A binder at this site on a MoaD/ThiS family protein from Betaproteobacteria faces mixed chemistry: a strand offering backbone hydrogen bonds, nonpolar side chains beside it, and charges of both signs close together.

Target: MSVVHINLPVPLRKLAKGATSIECQANTVLDALLKLDEIDASISARLLEDDRSALKRYINVYVDGKHISKTGGLQTTLANSSKLEIVTAFAGG

Starting nanobody: QVQLVESGGGLVQAGGSLRLSCTASGYGFIIPMMAWYRQAPGKERELVAAIVGYSIKLYADSVKGRFTISRDNTKNTVSLQMDSLKPEDTAVYYCNAEARSIETGTIEEFWGQGTQVTVSS

Predicted complex (target, then binder):
Amino acid sequence: MSVVHINLPVPLRKLAKGATSIECQANTVLDALLKLDEIDASISARLLEDDRSALKRYINVYVDGKHISKTGGLQTTLANSSKLEIVTAFAGG
Amino acid sequence: QVQLVESGGGLVQAGGSLRLSCTASGYGFIIPMMAWYRQAPGKERELVAAIVGYSIKLYADSVKGRFTISRDNTKNTVSLQMDSLKPEDTAVYYCNAEARSIETGTIEEFWGQGTQVTVSS
Repeated sequence: MSVVHINLPVPLRKLAKGATSIECQANTVLDALLKLDEIDASISARLLEDDRSALKRYINVYVDGKHISKTGGLQTTLANSSKLEIVTAFAGG
Repeated sequence: QVQLVESGGGLVQAGGSLRLSCTASGYGFIIPMMAWYRQAPGKERELVAAIVGYSIKLYADSVKGRFTISRDNTKNTVSLQMDSLKPEDTAVYYCNAEARSIETGTIEEFWGQGTQVTVSS
């Protein structure tokens, strides 16, 4: 299990008591995103499609500065001290 | 009812360390989350750190890398290790718990009385 750091986008911070950073143990991006539900059960549903196979269209995730579409998507493996950034964007804006 | 008892505040010079402790006691509750908040004069109370269960840790940006929250499973005790303290960390620090009633399932929030932390330059 790797200790990872997740930076929350502004819209999620209220669900995390105003925190901007979360430390947890996770092996993949998907694992990390699902663990956020321990903080508030609605979080992963805002990030993932219902079957958990893909991010919602307006959600982007970076690991150590690289977008996960270039590193294996939700199955991107995480090293100890990896930094995940969750970014929201609206298409068509 | 859940009661929160805080300890460990005090006066310390900048660069120093303090460890805050808070023990939750009470009957009929499960406590899924414990946290530390702080309030400086003239400012709103703000989250410092929280621990969900025993291992998921939340931090405010201003304390990340300097403060560590931890929780003792056997005593419902949350601790905040505060290293590399700065004068801007001066505040009253409050222990907080979200507790679920075993009987009703209702989530209730509890607060400690607060403990003063003063960091001199």

Each effect below rests on a model's assessment of the interface, so structures and outcomes alike are computed, not measured. Numbering is sequential along each chain, not an antibody scheme. Every mutation is in the binder and is made on the running best, initially the starting nanobody.

## Mutant 1

Q: Does Y59G damage predicted binding?

A: It does. In CDR2, glycine keeps tyrosine's backbone hydrogen bonds to target T20 and S21, and binder D61 gains a hydrogen bond to T20. These contacts don't explain the loss.

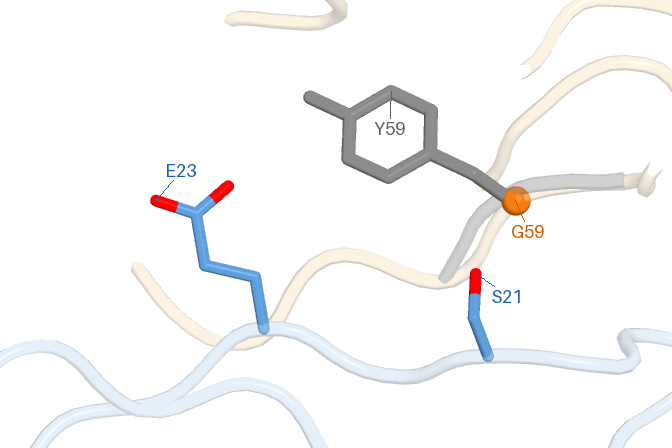
Y59G near target S21 and E23, with the old side chain gray, the new orange and target residues blue. Throughout, dashed lines are the polar contacts of just the one model drawn; the description keeps to bonds found in a majority of the models.

## Mutant 2

Q: How does I102R affect the computed favourability of binding?

A: It goes up. Neither residue at this CDR3 position touches the target steadily, so the cause is unclear. I102R joins the running best.

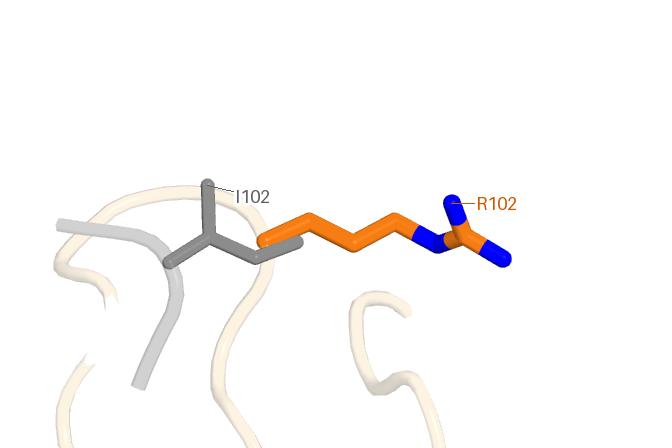
I102R, with no target residue close enough to draw.

## Mutant 3

Q: Is K57Y predicted to enhance affinity, reduce it or be neutral?

A: Reduce it sharply, leaving no reliable pose. In CDR2, K57 pairs backbones with target E23, rests against it and forms a salt bridge with it. Tyrosine lacks the positive charge, which probably matters opposite this glutamate.

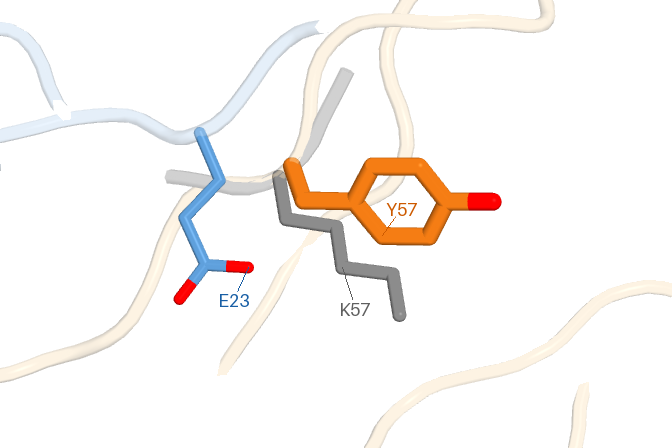
K57Y beside target E23.

## Mutant 4

Q: Is modelled binding worse or better with L58S?

A: Far worse, and the model cannot place the binder confidently. L58 in CDR2 sits against target A16, A19, I22 and I39. Serine is probably too small and polar to cover this nonpolar patch.

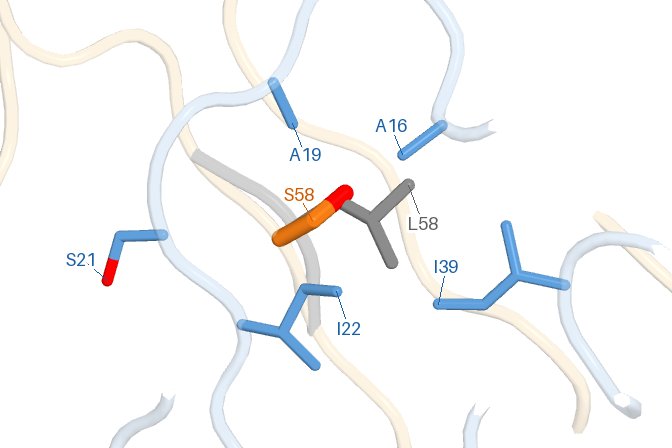
L58S laid onto the earlier pose, near target A16, A19, I22 and I39.

## Mutant 5

Q: Assess whether Y59L harms predicted binding.

A: It does. The backbone bonds to target T20 and S21 survive, but binder K64 loses contact with S21. Hydrophobic bulk alone apparently cannot replace tyrosine.

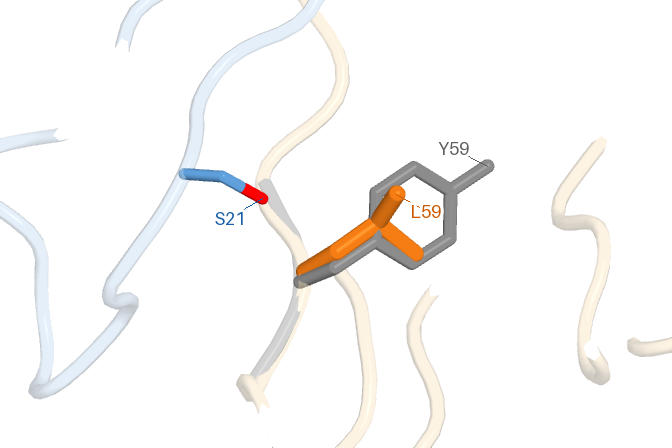
Y59L beside target S21.

## Mutant 6

Q: What does I107V do to computed binding strength?

A: It stays about the same. This CDR3 position has no lasting target contact before or after the trim. The running best keeps I107.

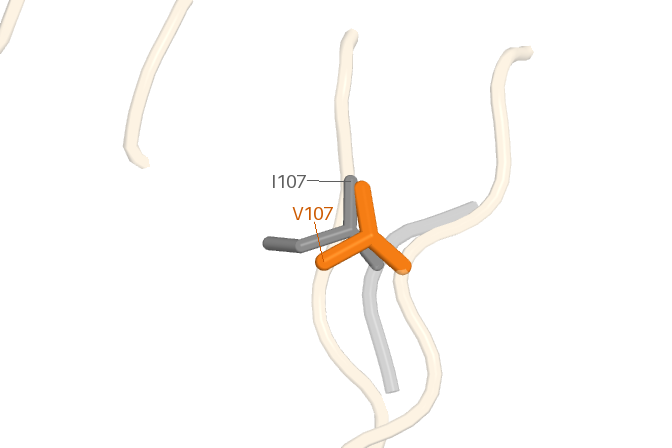
I107V, with no target residue in drawing range.

## Mutant 7

Q: Categorise S55E by its predicted effect on affinity.

A: Affinity-enhancing. S55 in CDR2 only grazes target E23 and C24, whereas glutamate forms a salt bridge with target K35. That attraction seems to outweigh the nearby like charge of target E38. S55E is carried forward.

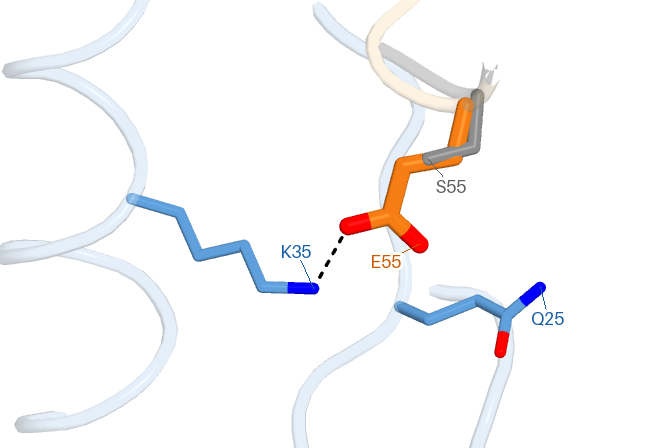
S55E with target Q25 and K35.

## Mutant 8

Q: Is binding expected to be worse or better with I56A?

A: Much worse, with no dependable pose. I56 in CDR2 lies against target K35, E38 and I39 on a helix. Alanine's lone methyl probably cannot reach I39 or the hydrocarbon stems of the charged pair.

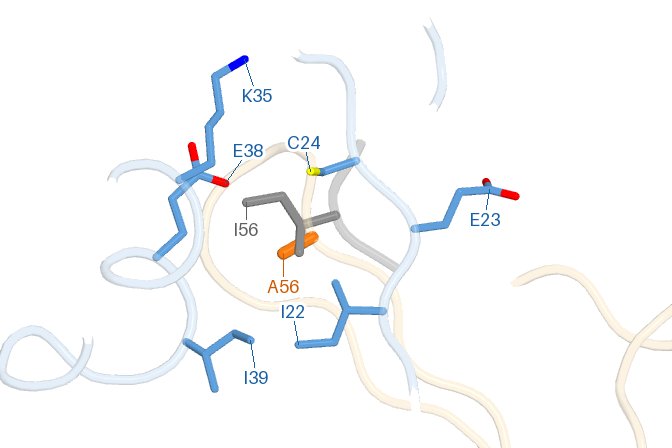
I56A among target residues including K35, E38 and I39.

## Mutant 9

Q: Does modelled binding suffer with L58H?

A: Severely, and the pose becomes uncertain. Histidine has more bulk than serine, but its flat, polar ring likely suits target A16, A19, I22 and I39 poorly compared with leucine.

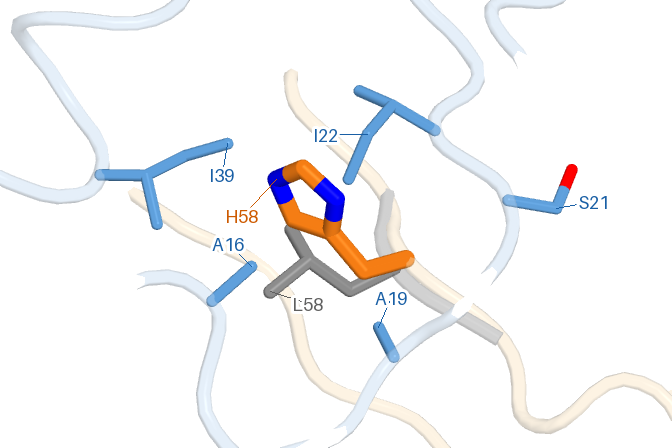
L58H on the earlier pose, facing target A16, A19, I22 and I39.

## Mutant 10

Q: How is the predicted favourability of binding affected by F29Y?

A: Hardly at all. Neither ring at this CDR1 position engages the target consistently, so the added hydroxyl has no evident partner there. F29 stays.

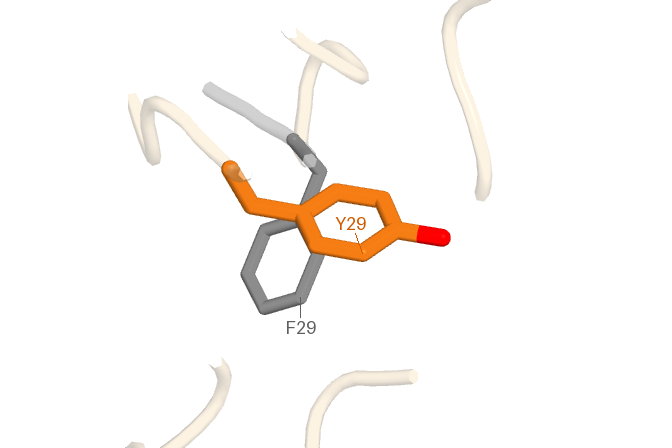
F29Y, with no target residue near enough to show.

## Mutant 11

Q: Classify the computed effect of L58P+Y59K on affinity.

A: Strongly affinity-reducing, with no trustworthy pose. Before the change, L58 covers the nonpolar patch and Y59 pairs with target T20 and S21. Proline may distort the binder's strand, but the two mutations' shares cannot be separated.

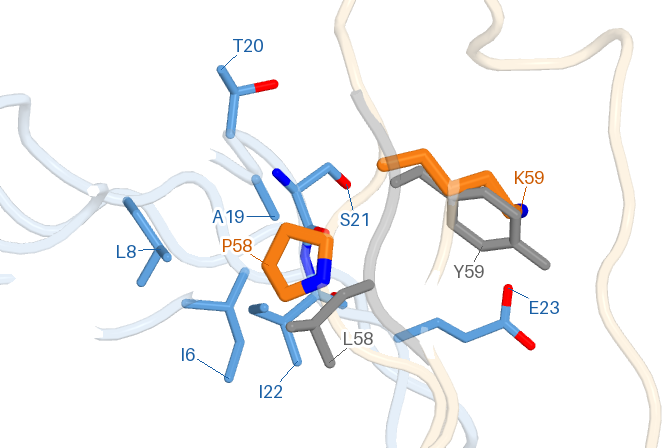
L58P+Y59K laid onto the earlier pose, beside target residues including A19, T20, S21 and I22.

## Mutant 12

Q: Is predicted binding worse or better with E55Q+Y59R?

A: Worse. Glutamine gives up the salt bridge to target K35 and merely brushes target E23, C24 and Q25. Arginine keeps the backbone bonds, while binder I56 and K64 lose contact with target K35 and S21, respectively. Either mutation could be responsible.

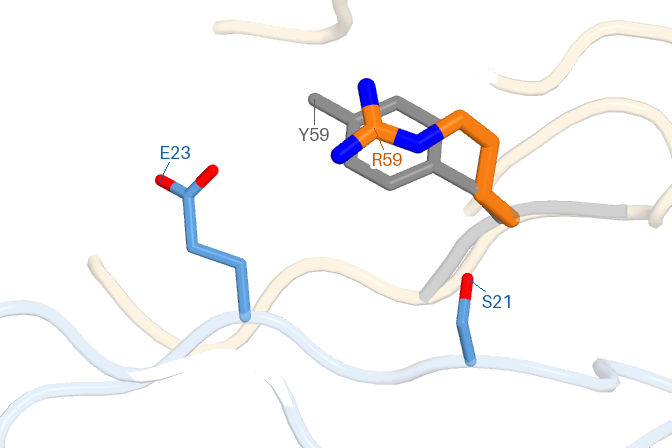
The Y59R half of the pair, near target S21 and E23.

## Mutant 13

Q: Assess whether E55D damages modelled binding.

A: It doesn't; binding is about level. The shorter aspartate still bridges to target K35 and sits near target E38, suggesting that charge matters more than exact length. The running best retains E55.

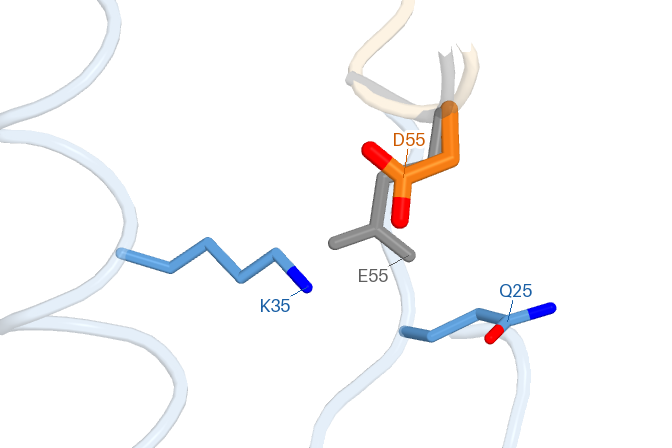
E55D with target Q25 and K35.

## Mutant 14

Q: How does computed binding strength respond to L58R?

A: It falls steeply, and no convincing pose emerges. Arginine would bring a bulky charged group to the nonpolar patch that leucine covers, a likely costly mismatch.

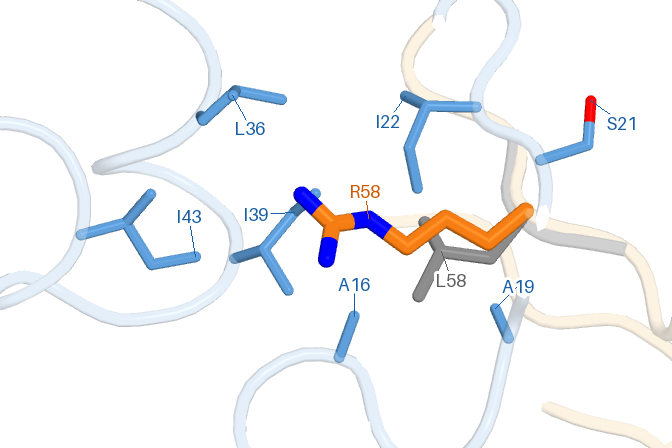
L58R on the earlier pose, among target residues including A16, A19, I22 and I39.

## Mutant 15

Q: Which affinity category is predicted for L58M?

A: Affinity-enhancing. Methionine meets the same target A16, A19, I22 and I39, and binder E55 gains contact with target Q25. A flexible side chain that remains nonpolar may settle into the patch more closely. L58M enters the running best.

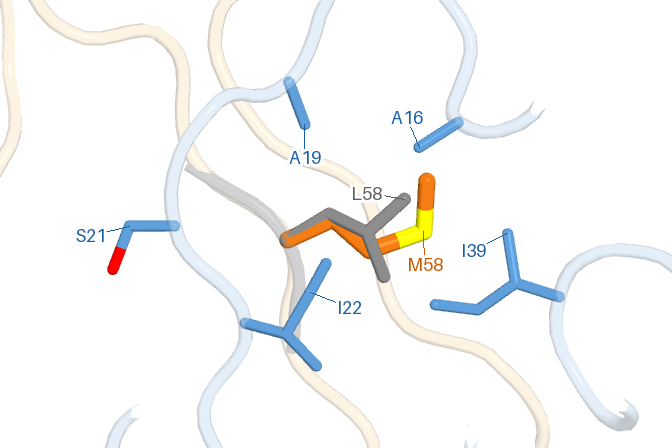
L58M against target A16, A19, I22 and I39.

## Mutant 16

Q: Does Y59V make modelled binding worse or better?

A: Far worse. Tyrosine's backbone pairs with target T20 and S21, but with valine the binder's placement is uncertain. Valine normally suits strands, and the contacts don't explain so large a drop.

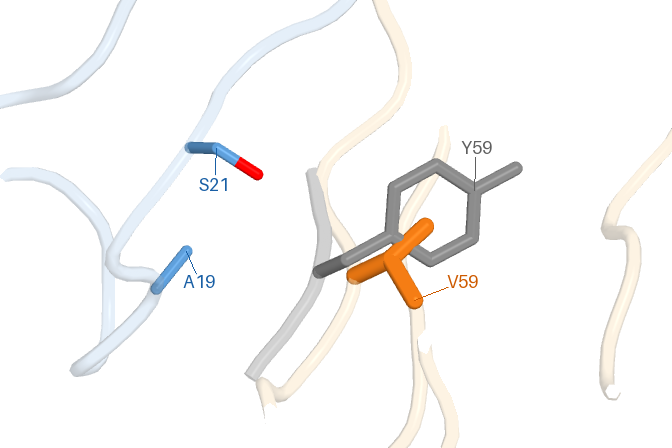
Y59V near target A19 and S21.

## Mutant 17

Q: Is E55I damaging to predicted binding?

A: Yes, greatly. E55 bridges to target K35, rests on target Q25 and hydrogen-bonds to its backbone. Isoleucine can make neither polar interaction and only skims target E23 and C24, which plausibly explains the loss.

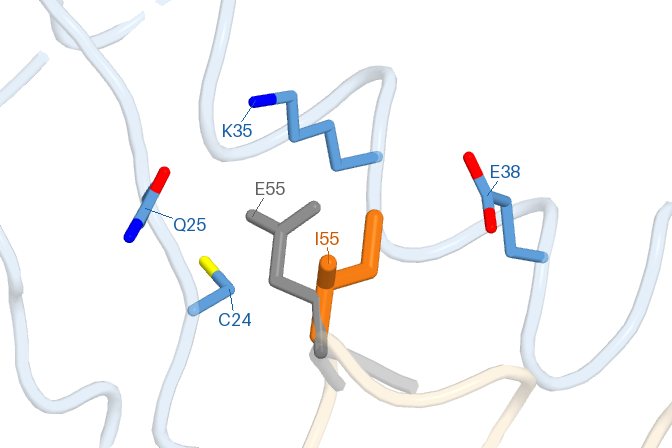
E55I near target C24, Q25, K35 and E38.

## Mutant 18

Q: How does I56V+E109N affect the computed favourability of binding?

A: It rises. Valine keeps isoleucine's contacts with target E38 and I39 and adds target K35, though binder E55 now lies near E38's like charge. Position 109 in CDR3 has no persistent target contact either way. Neither mutation can be credited alone, and both are carried forward.

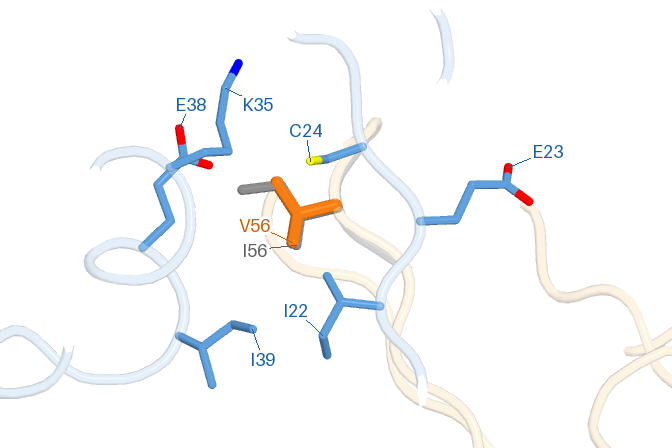
The I56V half of the pair, near target K35, E38 and I39.

## Mutant 19

Q: Categorise the expected effect of Y59Q on affinity.

A: Affinity-reducing. The backbone bonds to target T20 and S21 persist and binder K64 gains a hydrogen bond to target N7, but binder E55 loses both its interactions with target Q25. Given all the replacements tried, tyrosine may help hold CDR2 in shape.

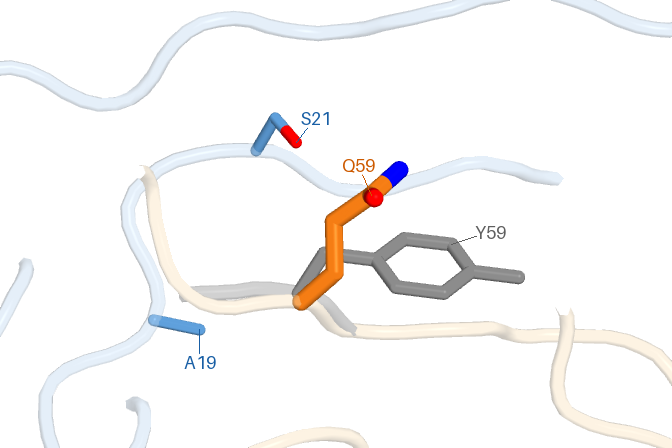
Y59Q near target A19 and S21.

## What the target wants

The overall best is mutant 18, carrying S55E+I56V+L58M+I102R+E109N, with a confidently modelled interface and far better predicted binding than the start.

Final nanobody: QVQLVESGGGLVQAGGSLRLSCTASGYGFIIPMMAWYRQAPGKERELVAAIVGYEVKMYADSVKGRFTISRDNTKNTVSLQMDSLKPEDTAVYYCNAEARSRETGTIENFWGQGTQVTVSS

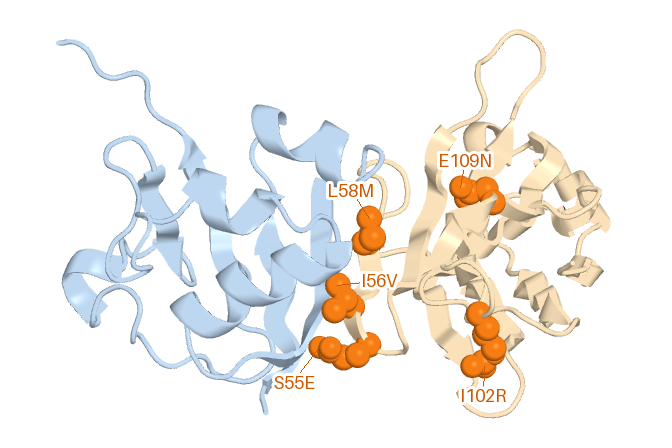
The final complex, target pale blue and binder pale orange, with side chains that differ from the start as orange spheres.

The predictions favor an interface carried by CDR2 positions 55 to 59, with the backbones of 57 and 59 paired to the target's strand. They favor an acid at 55 for target K35, a branched hydrophobe at 56 against the helix, and lysine at 57 opposite target E23. Position 58 does best with methionine, then leucine, on target A16, A19, I22 and I39, and tyrosine beats every alternative tried at 59.

Around this core, binder M33 and L47 touch target K17, binder E98 forms a salt bridge with it, and binder V52, D61 and K64 meet target E38, T20 and S21, respectively; none of these is varied. Arginine is favored at 102 for reasons the contacts don't show, while conservative changes at 29 and 107 matter little.

The predictions argue against removing the charge at 55 or 57, shrinking 56 to alanine, putting polar or charged groups at 58, and replacing Y59.